# Nanobody mutations against a GDP-mannose pyrophosphatase

The target is GDP-mannose pyrophosphatase from a Planctomycetota bacterium.

Target sequence: MNRIRGSDLMKPWTILRRETAFRNPILKVQQEVLVTPDGGETEWTVVELGDGVCVLPLGPTGFRMIRQYRPAVEEAVLEFPAGRREEGESVLDTARRELREEAGLEADRLTPLGWLWPLDGICRHRIHYVLAQNLSDVASAPEPFEDIVLETVERAELMRRLADGRLRDGVGAAGLSLLLAWEASGSESEAS

Starting nanobody, numbered sequentially like the target: EVQLVESGGGLVQPGGSLRLSCTASGMIFGIFVMGWYRQAPGNQRELAATISSRGVIDYADSVKGRFTISRDKNTVYLQMNSLKPEDTAVYYCHLKRSAGLVGDINYWGQGTQVTVSS

Backbone model:
């Protein structure tokens, strides 16, 4: 009888059944029955969301961020511009669109920083991160809504806010981690 | 619930002008894009002009220089000058409400007919 190695237990699980428990225009909730490599069955809830793009707009005086009310957490939250990829868009297409729509910006230089699973235990969705530099304000119409605040936050101050709990957007915090890793790797000198 | 109320369509001779308006009922909070799409018989619906809550304006190439979009709070206007027969279409008011990574919510008006007689 052949001995089962530990690496065989890390093989992909098999989906026996998948049933949509809830659906709206934003997401699907799937109930799945899975077979583990050792033949066991288990139930797993999965939230399917579309892929998204989070843009880190870095100007000469800091990051160009937004603050808006988020009903899910019942607070105004400081965030980077972000949104879902639409059909037919590349990651950079989405980054340009979200910069324009949410921050009123264009960028001459867009650098992909990679992607992450923001909540891999339950959510099937990737967030792609894009550094945006050489920023320009696009022409404005006369009246932005006052319930959305644009903030420029200097890099060191943003890091202080992260350290003392005044930056609680996990997607944004992960984006800062990718940016710092990219900068520390020396890749920024080759991208210029 | 947001409802879009459109007005301003009609019949006009080539070279003429029309002004469309669209008002979104209720309060609109957050980041949004309002504008106009059009659909000629036998064609797919296409963008004509949009304006965001941040004041970012975009036009289709076919209307640049002839159409002007503007917004006053939750009312959007489309001034259409130098109209051509190919501008004949149903014009739909559109509002896209952006919720970031949560996604977008789209609202459509019932459409208003613009006919440019040749």
């Amino acid at each position: 009888m052949n001995r089962i190695r530990g690496s065989d237990l890390m093989k992909p699980w098999t989906i026996l059944r998948r049933e949509t428990a809830f659906r709206n225009p934003i997401l699907k909730v799937q109930q799945e029955v899975l077979v583990t490599p050792d033949g066991g069955e288990t139930e797993w809830t999965v939230v399917e969301l579309g892929d998204g793009v989070c843009v880190l707009p870095l100007g000469p005086t800091g990051f160009r961020m937004i603050r808006q009310y988020r009903p899910a957490v019942e607070e105004a939250v400081l965030e980077f511009p972000a949104g879902r990829r639409e059909e037919g868009e590349s990651v950079l297409d989405t980054a340009r669109r979200e910069l324009r729509e949410e921050a009123g910006l264009e960028a001459d230089r867009l650098t992909p920083l990679g992607w992450l699973w923001p909540l891999d235990g339950i959510c099937r969705h990737r967030i792609h991160y894009v550094l945006a530099q050489n920023l320009s304000d696009v022409a404005s119409a006369p009246e932005p809504f006052e319930d959305i605040v644009l903030e420029t936050v200097e890099r060191a101050e943003l890091m202080r806010r992260l350290a003392d709990g005044r930056l609680r957007d996990g997607v944004g915090a992960a984006g800062l981690s990718l940016l710092l890793a990219w900068e520390a790797s020396g890749s920024e000198s080759e991208a210029s | 619930e947001v409802q879009l109320v459109e007005s301003g369509g009609g019949l006009v001779q080539p070279g003429g002008s029309l002004r469309l308006s669209c008002t979104a009922s209720g309060m609109i909070f957050g980041i949004f894009v309002m504008g106009w799409y059009r659909q000629a018989p036998g064609n797919q619906r296409e963008l004509a002009a949009t304006i965001s809550s941040r004041g970012v304006i975009d036009y289709a190439d076919s209307v640049k220089g002839r159409f002007t979009i503007s917004r006053d709070k939750n009312t959007v206007y489309l001034q259409m000058n130098s109209l051509k027969p190919e501008d004949t279409a149903v014009y739909y008011c559109h509002l896209k409400r952006s919720a970031g990574l949560v996604g977008d919510i789209n609202y459509w008006g019932q459409g208003t007919q613009v006919t440019v007689s040749s």

All structures and binding effects described here come from computation, not measurement.

## 1. I51V and L101E

Together, I51V in CDR2 and L101E in CDR3 are expected to hurt. In the starting design, binder Ile51 rests against target Ala141. Binder Leu101 sits among target Gly52, Ala82, Gly83, Ile127 and Val171, with a backbone hydrogen bond to target Arg84. The mutant has no reliable pose, so its contacts are unknown. Placing a carboxylate in this nonpolar pocket is plausibly costly, though shortening Ile51 may also contribute.

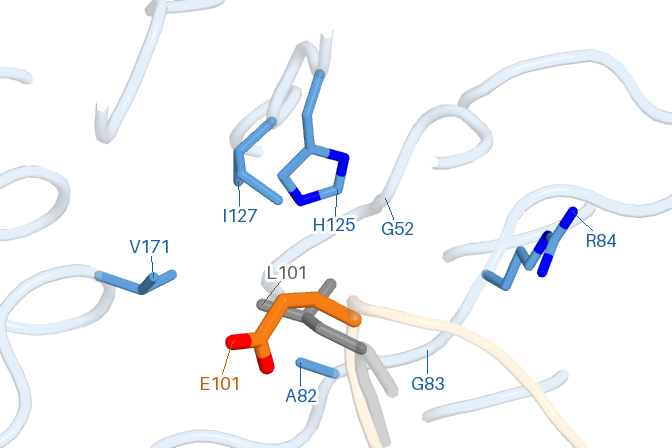
L101E among target Gly52, Ala82, Ile127 and Val171, with the old side chain gray, the new one orange and target residues blue. The close-ups each come from a single predicted structure, whose polar contacts are dashed; the description keeps to bonds found in a majority of the models.

## 2. G30Y and L101M

Combining G30Y in CDR1 with L101M gives a predicted loss against the starting design. Binder Gly30 normally makes a backbone hydrogen bond to target Asp147, and tyrosine adds bulk while restricting the backbone. Methionine keeps position 101 nonpolar but is longer and more flexible than leucine. The complex cannot be modelled with confidence, and either change could be responsible.

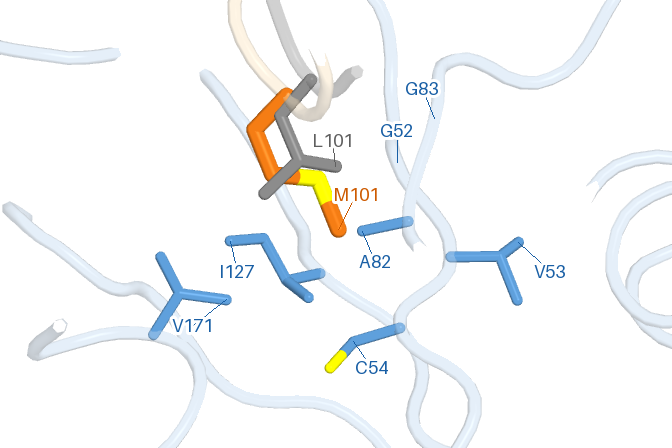
L101M near target Gly52, Ala82, Gly83, Ile127 and Val171.

## 3. L101P

With L101P alone, the modelled interaction gets stronger. Proline retains leucine's contacts with target Gly52, Ala82, Ile127 and Val171, but gives up Gly83 and the hydrogen bond to Arg84. Binder Ala99 also loses its backbone bond to target Arg70. Elsewhere, binder Ile31 now reaches target Gln68, binder Ser52 meets target Glu101, and binder Val102 meets target Leu49.

A compact ring may suit the pocket while steadying CDR3. This becomes the best design so far.

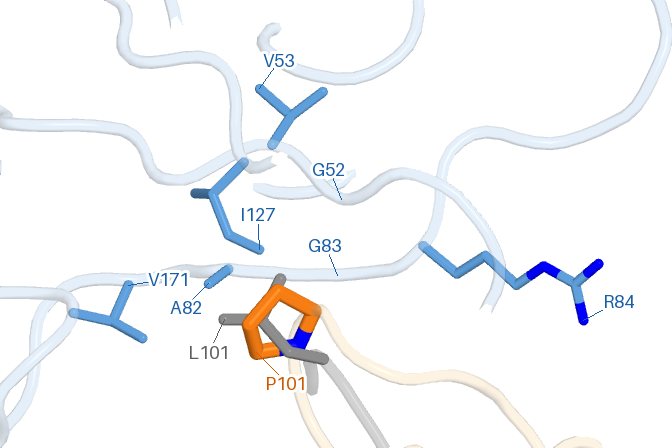
L101P with target Gly52, Ala82, Arg84, Ile127 and Val171.

## 4. V56F

Adding V56F in CDR2 brings a large predicted loss. Binder Val56 lies against Arg100, on a target helix, and Val138, in a target loop. The phenylalanine variant yields no trustworthy pose. The larger ring may be hard to accommodate with its present neighbours, but no contacts are available to show this.

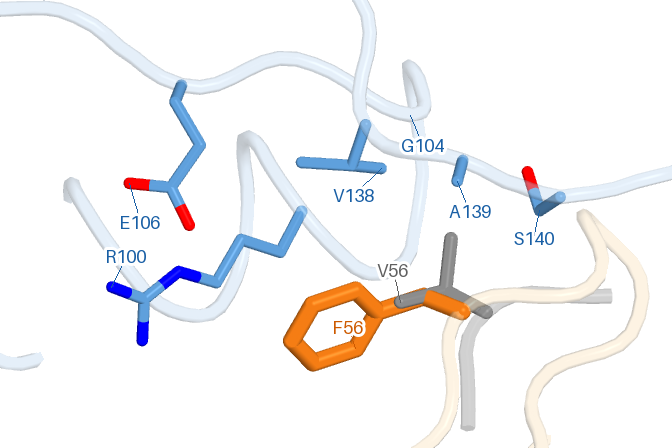
V56F beside target Arg100, Gly104, Val138 and Ala139.

## 5. V56F and D104S

Paired with D104S in CDR3, V56F comes out behind the best design so far in the prediction. Binder Phe56 keeps valine's contacts with target Arg100 and Val138 and adds Ala139, but binder Gly55 loses its backbone hydrogen bond to target Ala141. Binder Asp104 had been close to the like-charged target Glu86. Serine removes that charge and only grazes target Pro25 and Ile26, while binder Val102 gains contact with that isoleucine.

The predicted loss is smaller than with V56F alone, which suggests that relieving the repulsion helps here. Neither mutation is kept from this design.

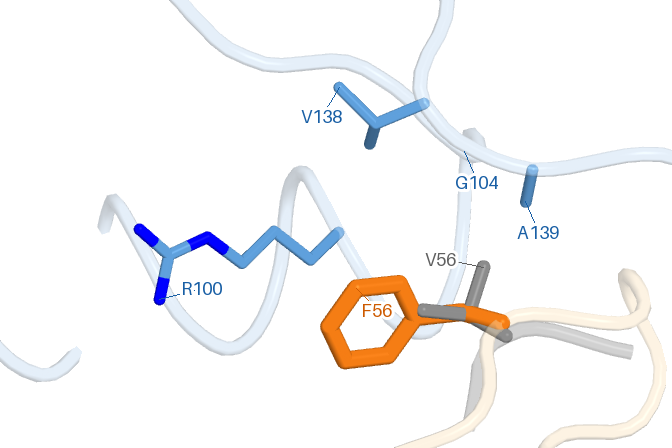
V56F with target Arg100, Gly104, Val138 and Ala139.

## 6. D58F and D104A

The predicted effect of D58F with D104A is strongly negative. Binder Asp58, in CDR2, forms a salt bridge with target Arg100 that phenylalanine cannot make. Alanine at binder position 104 removes the charge near target Glu86, as serine did. Losing the bridge or adding a bulky ring at 58 is therefore a plausible cause, but the pose is uncertain and the mutations are not tested separately.

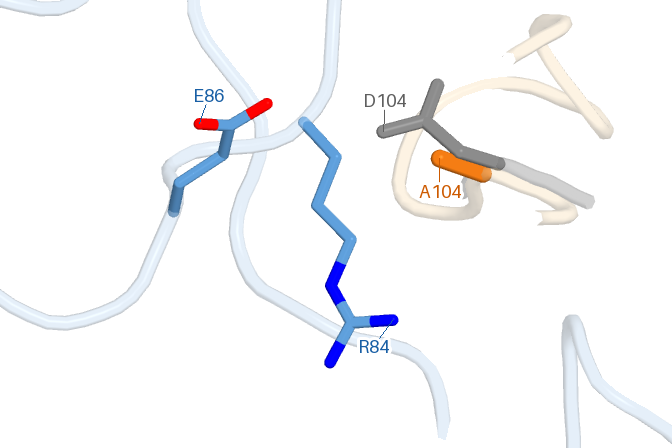
D104A near target Arg84 and Glu86, with the variant laid onto the earlier design's pose.

## 7. R54V and V56F

R54V and V56F, both in CDR2, produce a predicted gain. Binder Arg54 had lain against target Glu102 and Leu150 and formed a salt bridge with Glu146. Valine keeps the packing without the bridge, and binder Phe56 covers target Arg100 and Val138. The salt bridge from binder Asp58 to target Arg100 also disappears, as does the backbone bond from binder Gly30 to target Asp147.

These contacts do not explain the gain. Since V56F alone is expected to hurt badly, R54V makes the difference, perhaps because a shorter side chain lets the loop settle around the ring. Both mutations join L101P in the best design so far.

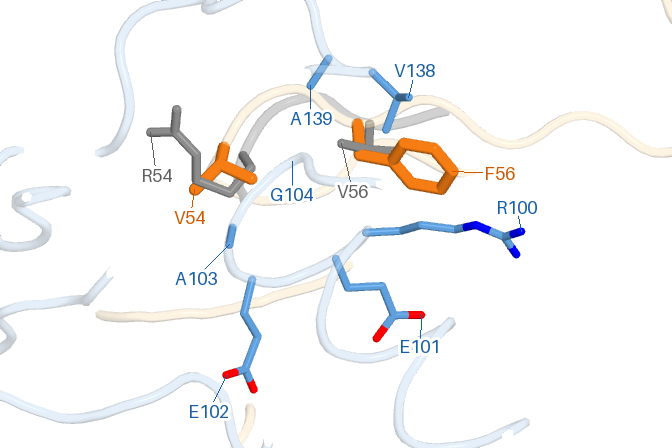
R54V and V56F along target Arg100, Glu101, Glu102, Ala103 and Val138.

## 8. G30Y and V54W

G30Y with V54W falls far behind in the prediction. Binder Gly30 now only brushes target Gln68, Asp147 and Ile148, while binder Val54 fits against target Glu102 and Leu150. Both mutations put large aromatic groups in place of small residues, and no dependable pose emerges. Crowding is a reasonable guess, though it cannot be assigned to either site.

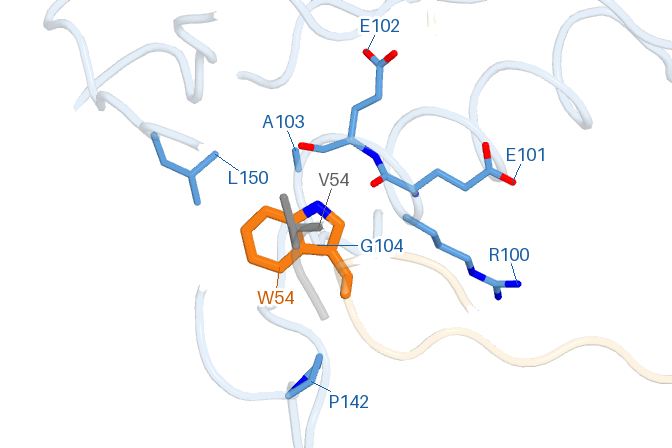
V54W near target Glu102, Ala103, Pro142 and Leu150.

## 9. F56L and P101F

The modelled interaction gets much weaker with F56L and P101F. Before the change, binder Phe56 lies on target Arg100 and Val138, and binder Pro101 on target Ala82 and Ile127. The mutant cannot be placed reliably. Leucine removes a flat aromatic face from the first site, while phenylalanine may overfill the second.

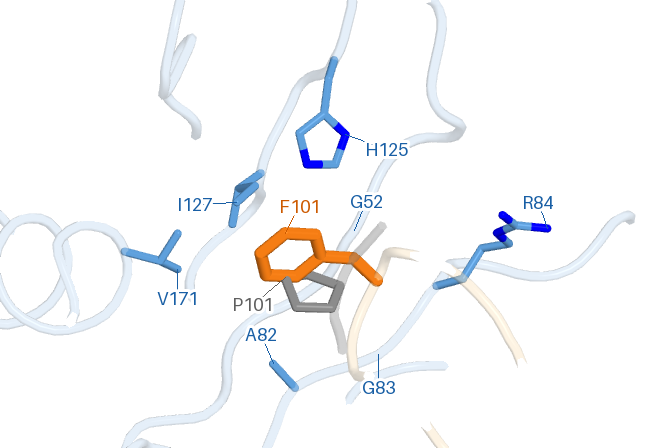
P101F among target Gly52, Ala82, Arg84, His125 and Ile127.

## 10. F32I and F56I

Introducing F32I in CDR1 together with F56I is expected to hurt. Binder Phe32 has no stable contact in the best design so far, whereas isoleucine reaches target Phe145. Binder Ile56 holds on to target Arg100 and Val138 and adds Gly104. The hydrogen bond from binder Gly30 and the salt bridge from binder Asp58 both return, but binder Val54 loses target Leu150.

Restoring polar contacts is not enough. The fit of positions 54 and 56 may matter more, although F32I could share the blame.

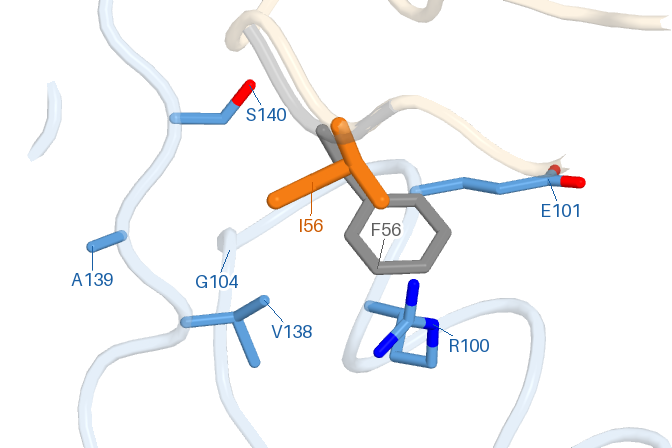
F56I beside target Arg100, Glu101, Gly104 and Val138.

## 11. P101I and D104S

The design carrying P101I and D104S comes out ahead in the prediction. Binder Ile101 keeps proline's contacts with target Ala82 and Ile127 and also reaches Gly52. Binder Ser104 lightly touches target Ile26 and lacks aspartate's unfavorable charge near target Glu86. New backbone hydrogen bonds link binder Gly55 to target Ser140 and binder Val102 to target Arg84.

Charge relief would agree with design 5, but isoleucine may contribute too. Both mutations are carried forward.

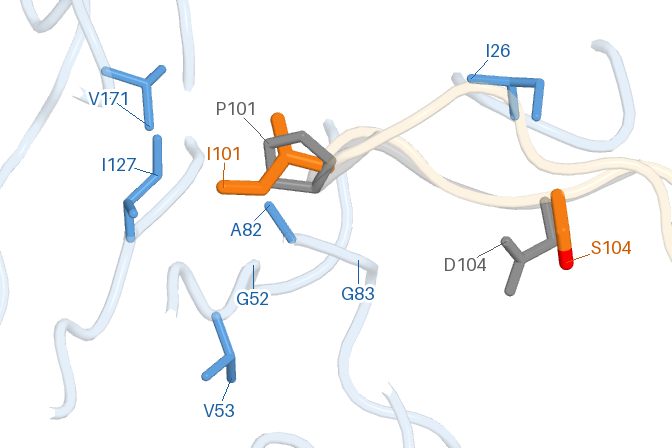
P101I and D104S with target Ile26, Gly52, Ala82, Ile127 and Val171.

## 12. A99L and I101P

A99L and I101P, both in CDR3, have a positive predicted effect. Binder Ala99 had only skimmed target Ile26 and Arg70. Leucine rests against Ile26, while binder Val102 loses contact with it. Proline at 101 keeps target Gly52, Ala82 and Ile127 and adds Val171, and binder Phe56 gains target Glu101.

Leucine offers a good nonpolar partner for the target's isoleucine, though its share cannot be separated from proline's. This is now the best design so far.

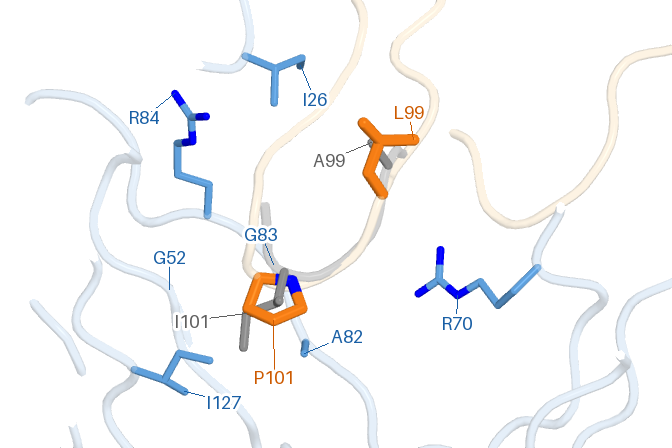
I101P and A99L with target Ile26, Gly52, Arg70, Ala82 and Ile127.

## 13. F56L

On its own, F56L is expected to hurt substantially. Leucine still touches target Arg100 and Val138 but misses Glu101, which phenylalanine reached. Binder Val54 also loses target Ala103, and the return of the salt bridge between binder Asp58 and target Arg100 does not compensate.

With valine at 54, the broad ring appears to cover this helix better than a branched aliphatic side chain. F56L may thus account for much of the predicted loss in design 9.

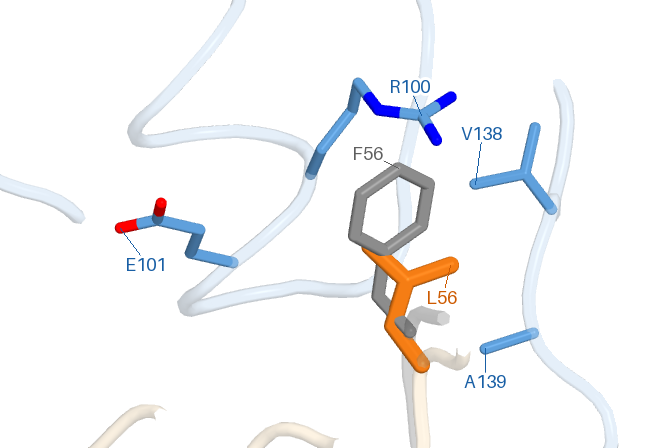
F56L against target Arg100, Glu101, Val138 and Ala139.

## 14. V54H and F56D

A large predicted loss follows V54H with F56D. Binder Val54 had nestled against target Glu102, Ala103 and Leu150, and binder Phe56 against target Arg100, Glu101 and Val138. No convincing pose is found for the mutant. Although aspartate could in principle pair with the arginine, it sacrifices the ring and brings negative charge near the target's glutamates. Histidine adds bulk and polarity to the same patch.

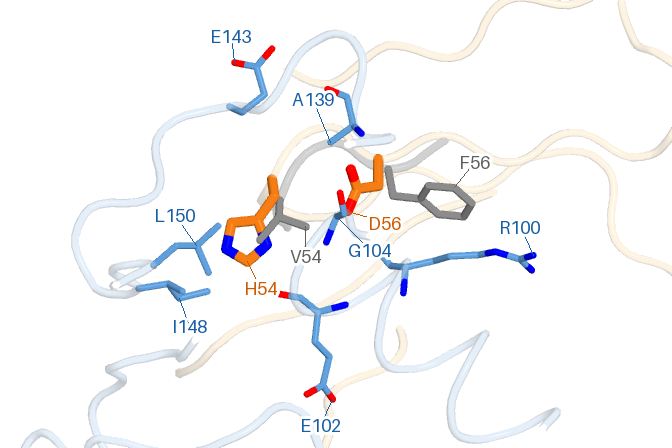
V54H and F56D near target Arg100, Glu102, Ala139 and Leu150, with the variant laid onto the earlier design's pose.

## 15. F29E and V33I

In CDR1, F29E and V33I make the modelled interaction much weaker. Binder Phe29 contacts target Asp147, and binder Val33 contacts target Glu101. The new pose is too uncertain to interpret. Glutamate could be repelled by the aspartate, and removing phenylalanine could disturb the loop's own fold. Isoleucine is a milder change but cannot be ruled out.

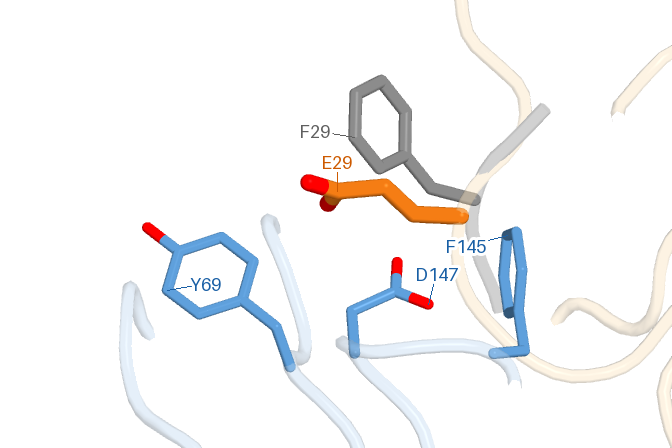
F29E near target Tyr69, Phe145 and Asp147, with the variant laid onto the earlier design's pose.

## 16. I31M and I57S

I31M in CDR1 and I57S in CDR2 leave predicted binding essentially unchanged. Methionine keeps the contacts of binder Ile31 with target Ile66 and Glu102, exchanging Gln68 for Ile148. Binder Ile57 only grazed target Ser140, and serine makes no lasting contact. Binder Ile105 newly meets target Ile26. A similar nonpolar residue and a peripheral change appear to be tolerated together, but neither is adopted.

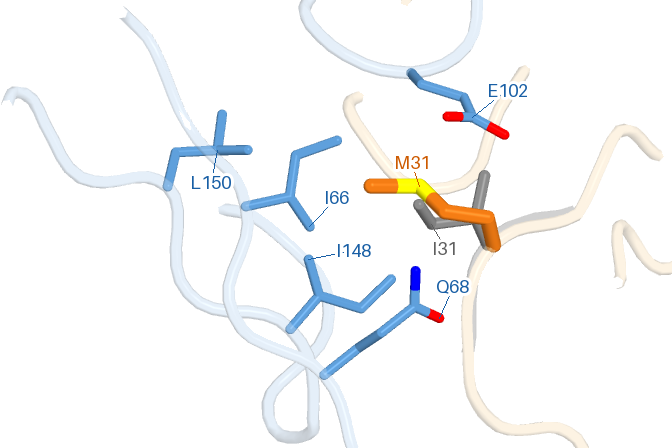
I31M among target Ile66, Gln68, Glu102 and Ile148.

## 17. G55S and P101A

With G55S and P101A, the prediction is about level with the best design so far. Binder Gly55 brushes target Ala139, Ser140 and Ala141, and serine brushes only the first two. Binder Ala101 retains target Ile127 but loses Gly52, Ala82 and Val171, while binder Ile105 gains target Ile26. The contacts do not explain why the reduced packing costs so little, though the pocket may not need to be completely filled. These mutations are not kept.

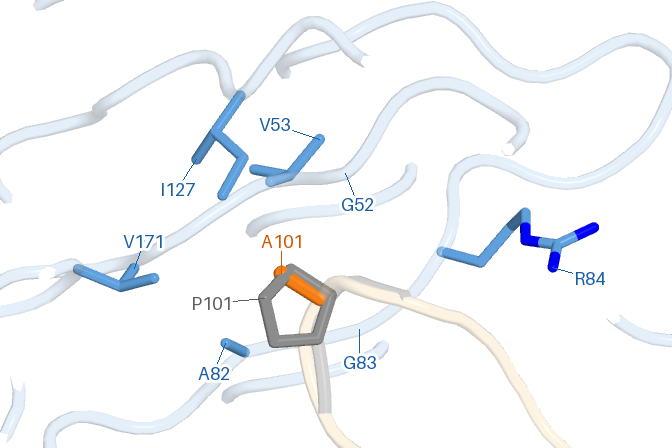
P101A with target Gly52, Ala82, Ile127 and Val171.

## What the predictions favor

Design 12 is the best overall. It carries R54V, V56F, A99L, L101P and D104S, and comes out far ahead of the starting nanobody in the prediction, with a confidently modelled interface.

Final sequence: EVQLVESGGGLVQPGGSLRLSCTASGMIFGIFVMGWYRQAPGNQRELAATISSVGFIDYADSVKGRFTISRDKNTVYLQMNSLKPEDTAVYYCHLKRSLGPVGSINYWGQGTQVTVSS

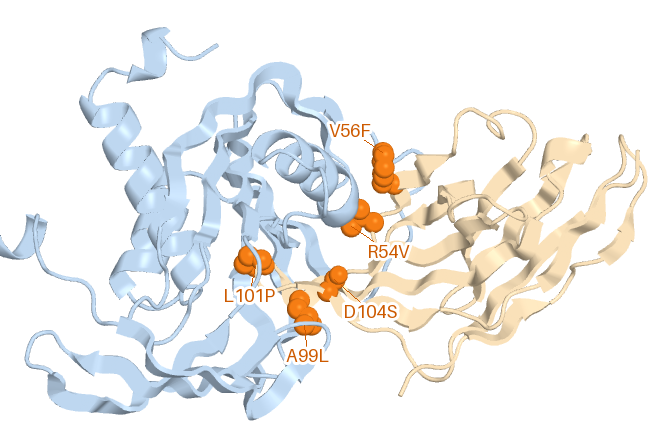
The final complex, with the target pale blue, the binder pale orange and the side chains that differ from the start shown as orange spheres.

In CDR2, the predictions favor a small nonpolar residue at 54 paired with an aromatic ring at 56. Binder Val54 meets target Glu102, Ala103 and Leu150, while binder Phe56 covers target Arg100, Glu101 and Val138. The two belong together: the ring is expected to hurt while Arg54 remains, and this arrangement does well without the salt bridge from binder Asp58.

In CDR3, they favor a compact nonpolar residue at 101 facing target Ala82 and Ile127. Proline has the clearest support, and isoleucine and alanine appear acceptable in combination with other changes. The preferred design also has leucine at 99 against target Ile26 and uncharged serine at 104, replacing an aspartate near target Glu86.

Several original residues complete the modelled interface. Binder Lys96 forms salt bridges with target Glu86 and Glu101, binder Ser52 hydrogen-bonds to the backbone of that Glu101, and binder Ser98 bonds to target Glu102. The backbone of binder Val102 bonds to target Arg84. In CDR1, binder Phe29 and Gly30 engage target Asp147, while binder Ile31 and Val33 lie against target Glu102 and Glu101, respectively.

The clearest change to avoid is leucine in place of Phe56. The predictions also caution against acidic residues at binder positions 29, 56 and 101, aromatic bulk at 30, 54, 58 and 101, and methionine at 101. These warnings are less certain, because each rests on paired mutations without a reliable pose.